Biochemist: A lone aspartate interrupts a largely hydrophobic strand on our target, bacteriophage lambda head decoration protein D.

The target sequence is: MSLLKKCLFDYVGAAVAAANSTDANSSRLDMAGWDGVVFLTTITDSVATGVATLKVEANTADSDSGMAAITGATAMATSAGNDDLNGMLLIVDVYRPAKRYVQGVRTSATANIAFGECVAVRYRGRKAPVSQNAATVADAEFVVGS

The starting minibinder is: NNEEEDRNRQLVTTIMVRVDKARGELVVDITVHLEGLPPSRRRIRIPLPPGPTDALSGLMYAMEEVERTFEELLEEIREAAEAAQ

Here is the predicted structure of the unmutated complex.
Amino acid sequence: MSLLKKCLFDYVGAAVAAANSTDANSSRLDMAGWDGVVFLTTITDSVATGVATLKVEANTADSDSGMAAITGATAMATSAGNDDLNGMLLIVDVYRPAKRYVQGVRTSATANIAFGECVAVRYRGRKAPVSQNAATVADAEFVVGS
Amino acid sequence: NNEEEDRNRQLVTTIMVRVDKARGELVVDITVHLEGLPPSRRRIRIPLPPGPTDALSGLMYAMEEVERTFEELLEEIREAAEAAQ
């Protein structure tokens, strides 16, 4: 079964303009029916000393209020010089989060960091094949062997 | 495997990907945390052909090697979890 038939893809956050104090919450995702989730973002600009972070938090309620850190679910990079993090990927994968709702949070500190978009992929669903979100995926095909 | 059967075992993986233009390489840092154990970490460097100039295209080129490294880390974590019991 292909990735597109096993996984649910979501656009969860817009690009974030350069700032040194970003705290940008993604859309919340409901993990009911899913074993794991991966969040991914890019860094599009960094200034020397800037610290860029993607972390994943979880909540028992579908609310930004009450989100709690997941131990180890932080991808963090510090820019040594200007532009040293440009084009870097930050990826956090959480298998079997303990709470039903999950959210990616992009933060910056010390110096300016800009981020690209944030996407998430829920995987190991308890139902297959997966129906993708028709509002954002018009059609998806996988071809083996060519 | 014992992790797939353990209802309370959260597994967290972080991956940082960048292109080292001076060496013409993709650099991938992978950290795997199984709840209750120390993290296991590996850095790999994958030579890139002419063409890929960003972390995403480099990752797509090198995906098979990255997947192999990830599976090796999972095996190390599984062995550590068994030894700790």

How do they meet?

Structural biologist: The binder's first strand pairs with target residues L89 to Y95, with its second helix alongside. All structures and outcomes here are computed rather than measured, with binding predicted from a model's score for the interface.

Biochemist: Each mutant is a variant of the incumbent, the best binder so far, and is compared with it. What does R68E do?

Structural biologist: The predicted effect is neutral. Neither residue at this second-helix position keeps in contact with the target, so the start remains the incumbent.

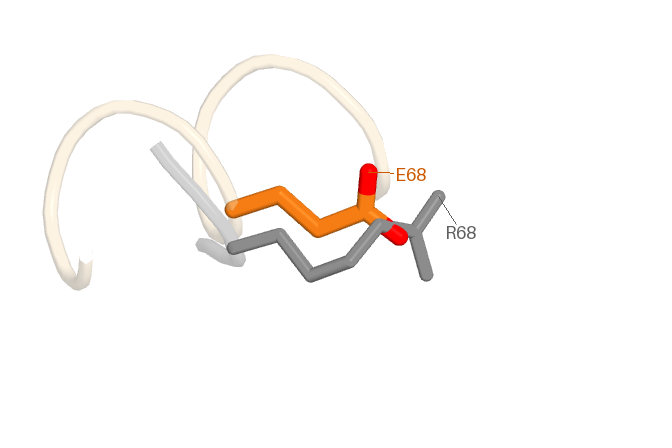
R68E has no target residue close enough to draw; close-ups show old side chains gray, new ones orange and target residues blue. In every panel, a dashed line is a polar contact in that particular model; the text goes by what most predictions agree on, which may be fewer bonds.

Biochemist: And L56V, in the same helix?

Structural biologist: A large predicted loss. The leucine only grazes target L89, yet with valine the binder cannot be placed reliably. A shorter, beta-branched side chain may support the helix or its packing less well.

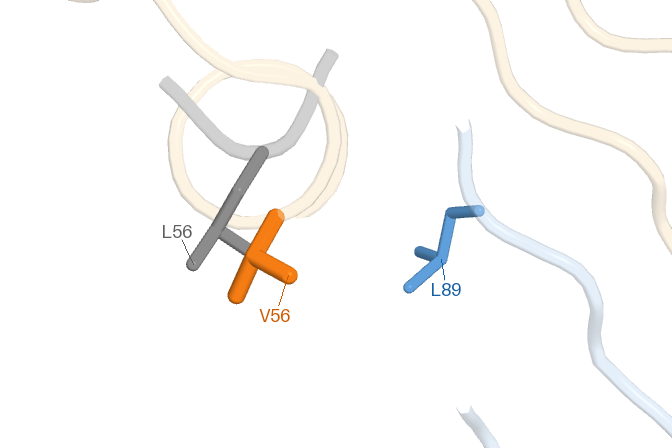
L56V is shown beside target L89.

Biochemist: What about L11I with L59D?

Structural biologist: That mutant is far inferior by the score, and its placement is uncertain. In the incumbent, strand residue L11 pairs with target Y95 and helix residue L59 rests on target L89. Burying a charge could be costly, but the isoleucine may contribute too.

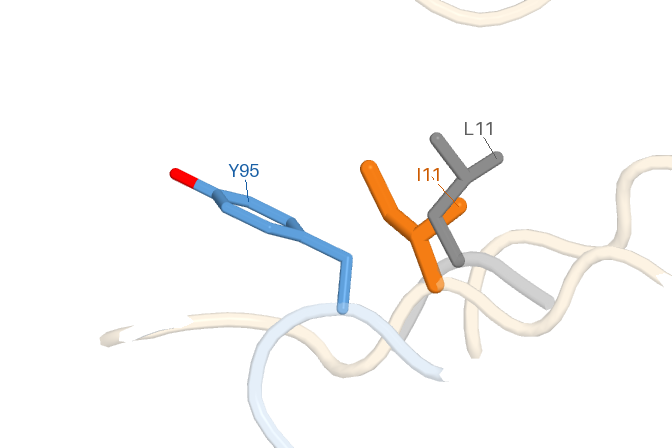
L11I is shown with target Y95.

Biochemist: And L59M alone?

Structural biologist: It is expected to be a weaker binder. No dependable pose shows whether methionine keeps the contact with target L89. Both residues are hydrophobic, so leucine's shape may matter.

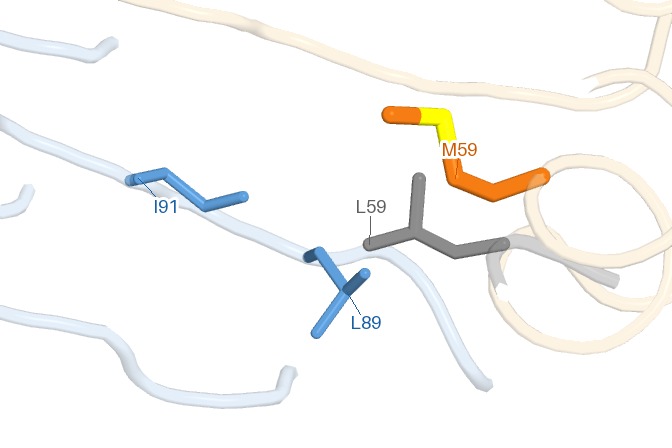
L59M appears with target L89 and I91.

Biochemist: How does R18Y with L56Y fare?

Structural biologist: The predicted effect is strongly negative. Binder R18, on the first strand, lies against target M88, and L56 borders target L89. The tyrosines may fit poorly, but the complex is ill defined and neither can be singled out.

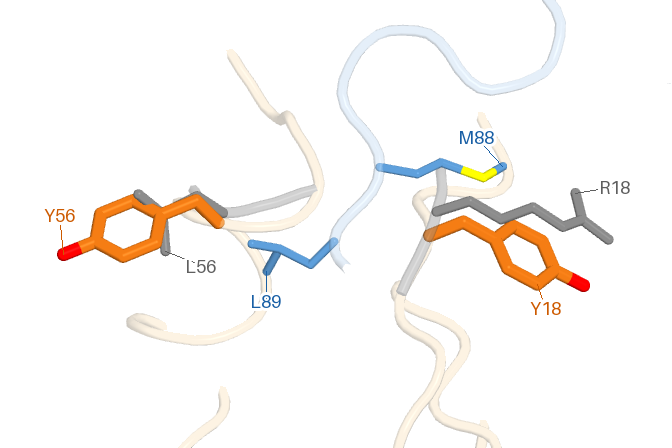
R18Y and L56Y appear with target M88 and L89.

Biochemist: What about I15L, in the first strand?

Structural biologist: A large predicted gain, making this the incumbent. Either residue forms backbone hydrogen bonding with target I91 and packs against it. Binder T14 loses contact with target A75, and binder L59 with target L89. Leucine may fit better, but the contacts don't explain the gain.

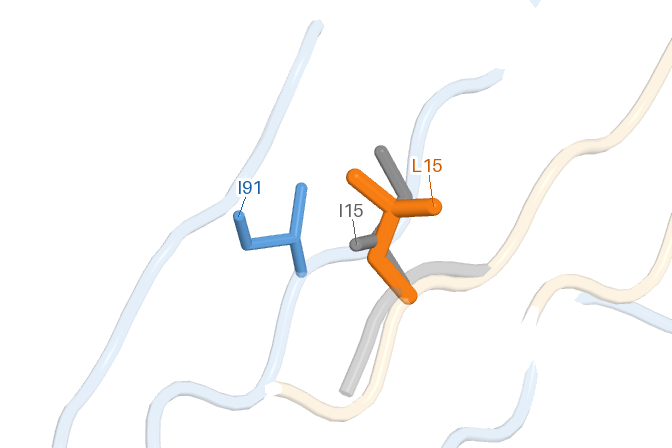
I15L is shown against target I91.

Biochemist: And Q10W, in the loop before that strand?

Structural biologist: Expect a much weaker binder. Glutamine touches target V94 and hydrogen-bonds to the backbone of A98; tryptophan trades these for target T71. Binder M16 shifts from target M76 to M88, and binder T14 regains target A75. The new packing probably cannot replace the polar anchor.

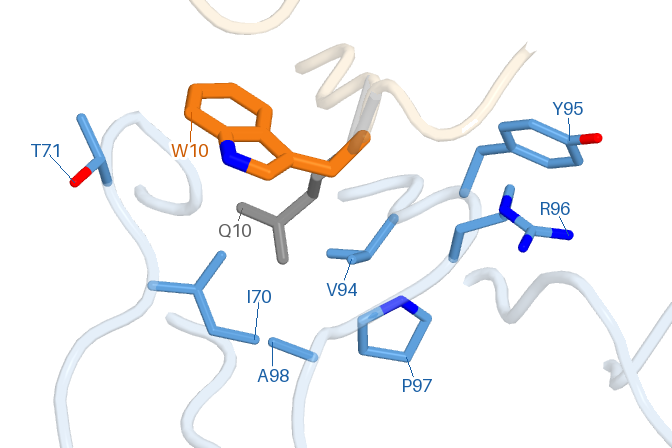
Q10W is shown among target residues including T71, V94 and A98.

Biochemist: What happens with T13H and A55P?

Structural biologist: The pair is far inferior by the score. Histidine keeps threonine's backbone pairing with target D93, adding a hydrogen bond and packing there. Proline presses on target L89, which alanine only brushes, and binder T14 regains target A75. Proline might distort the second helix despite these added contacts, though its effect isn't isolated.

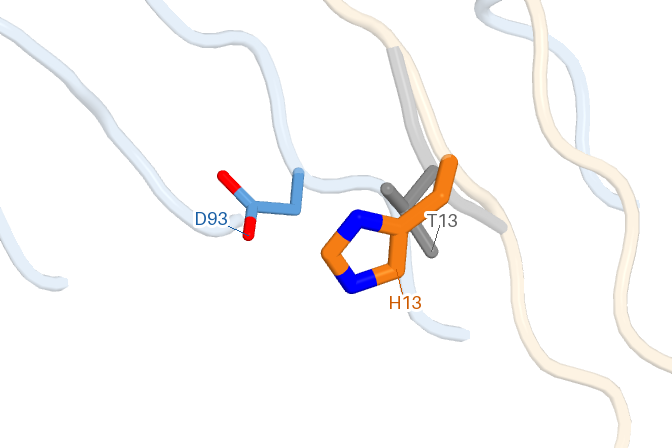
T13H is shown with target D93.

Biochemist: And V17A with L56I?

Structural biologist: A large predicted loss, with no trustworthy pose. Binder V17 pairs with target L89 and packs against it, with L56 nearby. Trimming one side chain and reshaping the other plausibly loosens this hydrophobic cluster.

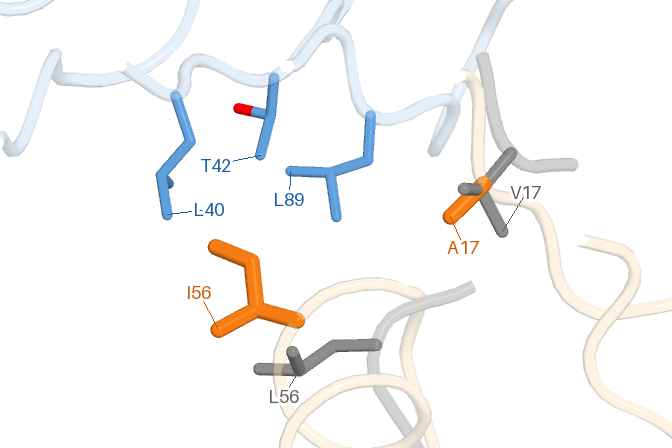
V17A and L56I appear with target L40, T42 and L89.

Biochemist: How about L11I with L56K?

Structural biologist: The predicted effect is strongly negative. Isoleucine preserves the pairing and packing with target Y95, while lysine loses the light touch on target L89. Binder T14 gains target A75, and binder M16 loses target M76. I suspect the charge, but L11I is never seen alone.

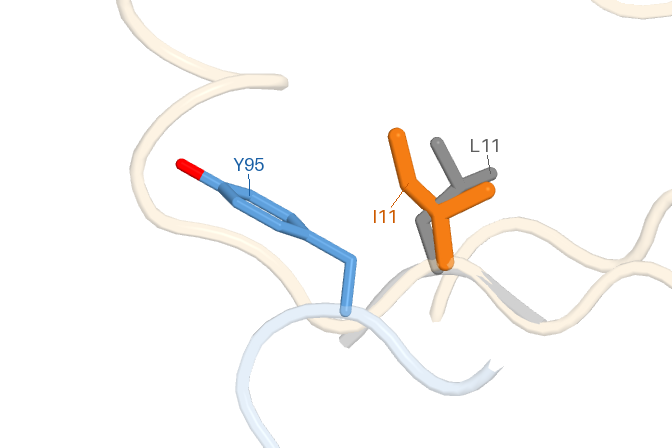
L11I appears beside target Y95.

Biochemist: What does T14F do?

Structural biologist: It is expected to bind far more weakly. This strand threonine sits against target V92, and with phenylalanine no clear binding mode emerges. The ring may simply lack room.

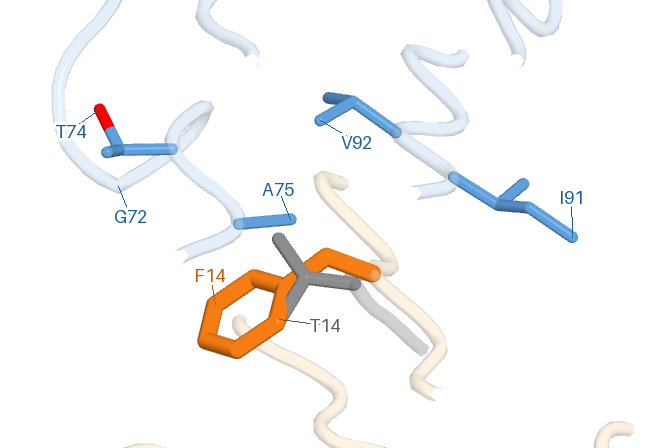
T14F is shown with target G72, T74, A75, I91 and V92.

Biochemist: And R7V with A55L?

Structural biologist: Far inferior by the score, with the binder's position unresolved. In the incumbent, first-helix R7 skims target Y95 and R96, and binder A55 skims target G87 and L89. Leucine could crowd that spot, or valine could unsettle the first helix.

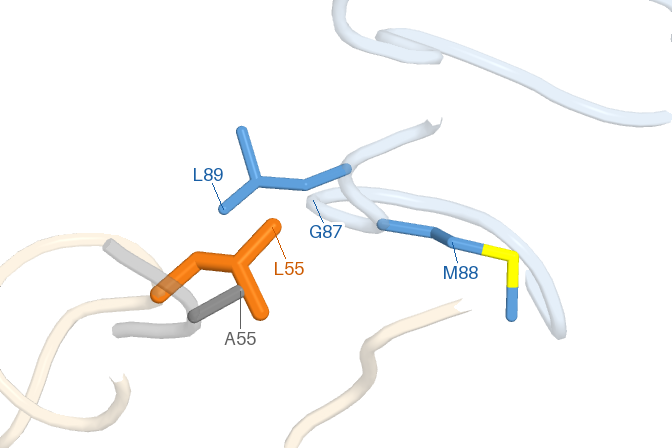
A55L is laid onto the earlier design's pose, beside target G87, M88 and L89.

Biochemist: What about R41S with F70K?

Structural biologist: A predicted gain, and both mutations join the incumbent. Phenylalanine has no lasting target contact, whereas lysine reaches from the second helix to form a salt bridge with target D93. Binder H33 also gains packing against target G72. Position 41, in the third strand, makes no stable contact either way. The salt bridge is a plausible cause, but neither mutation is assessed alone.

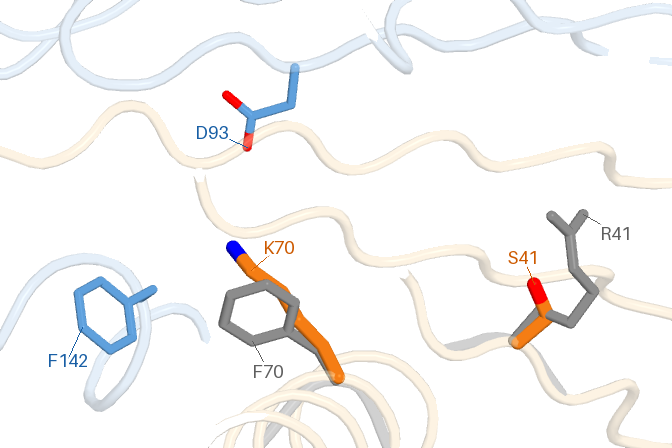
F70K and R41S appear with target D93 and F142, with the old binder laid onto the new pose.

Biochemist: And R7E?

Structural biologist: It is level by the score and isn't kept. Arginine brushes target Y95, while glutamate's backbone hydrogen-bonds to target Y95 and R96, without evident benefit.

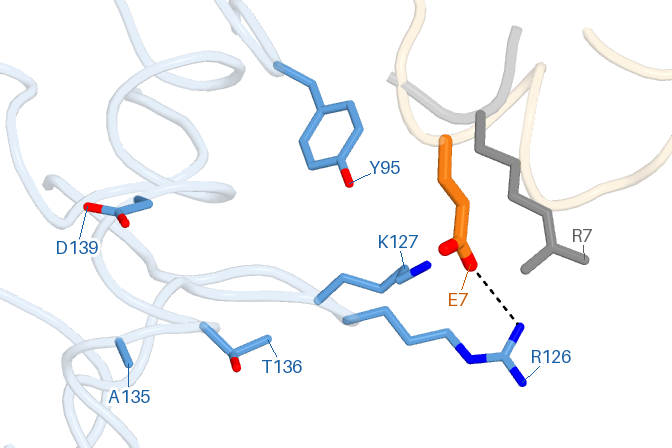
R7E is shown among target residues including Y95, R126 and K127.

Biochemist: How does L15I with E71K compare?

Structural biologist: There is little predicted change, so the incumbent stays. Position 15 keeps its contacts with target I91, and helix position 71 has no persistent contact either way. Binder R7 gains a backbone hydrogen bond to target Y95, and binder M16 swaps target A77 for M88. Undoing I15L might be expected to hurt; E71K may compensate, or leucine may matter less in this background.

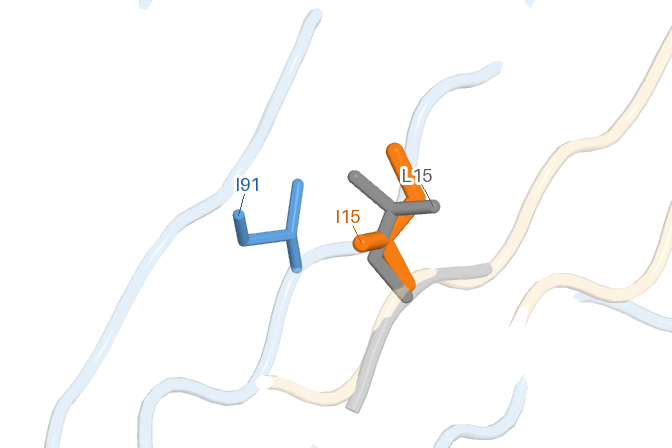
L15I is shown against target I91.

Biochemist: And R78K?

Structural biologist: The predicted effect is neutral, and it isn't carried forward. The charge is conserved, and neither residue engages the target steadily from this part of the second helix.

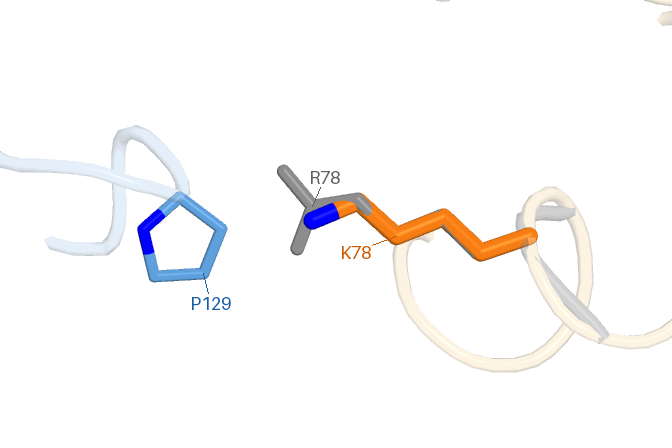
R78K appears with target P129, with the old binder laid onto the new pose.

Biochemist: Which design comes out best overall?

Structural biologist: The one carrying I15L, R41S and F70K. It is far superior to the start by the score, with a confidently predicted interface.

Its sequence is: NNEEEDRNRQLVTTLMVRVDKARGELVVDITVHLEGLPPSSRRIRIPLPPGPTDALSGLMYAMEEVERTKEELLEEIREAAEAAQ

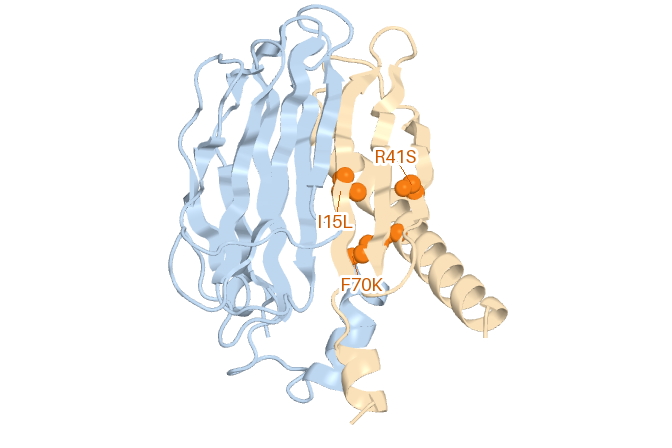
The final complex shows the target pale blue and the binder pale orange, with I15L, R41S and F70K as orange spheres.

Biochemist: So what does this target want from a binder?

Structural biologist: The predictions favor a strand whose L11, T13, L15 and V17 pair with the backbone of target Y95, D93, I91 and L89, respectively. Between them, binder V12, a compact T14 and M16 cover target V94, V92 and L90 and the neighboring stretch from G72 to A77. At the ends, binder Q10 hydrogen-bonds to target A98 and binder R18 lies on target M88. Leucine is favored at 15, though perhaps not in every background.

From the second helix, they favor a small A55 and leucines at 56 and 59 near target L89, plus K70 opposite target D93, seen only together with S41. They disfavor large aromatics at binder positions 10 and 14, valine at 56 and methionine at 59. Paired mutations also caution, less directly, against charge, proline, extra bulk or a shortened side chain around target L89.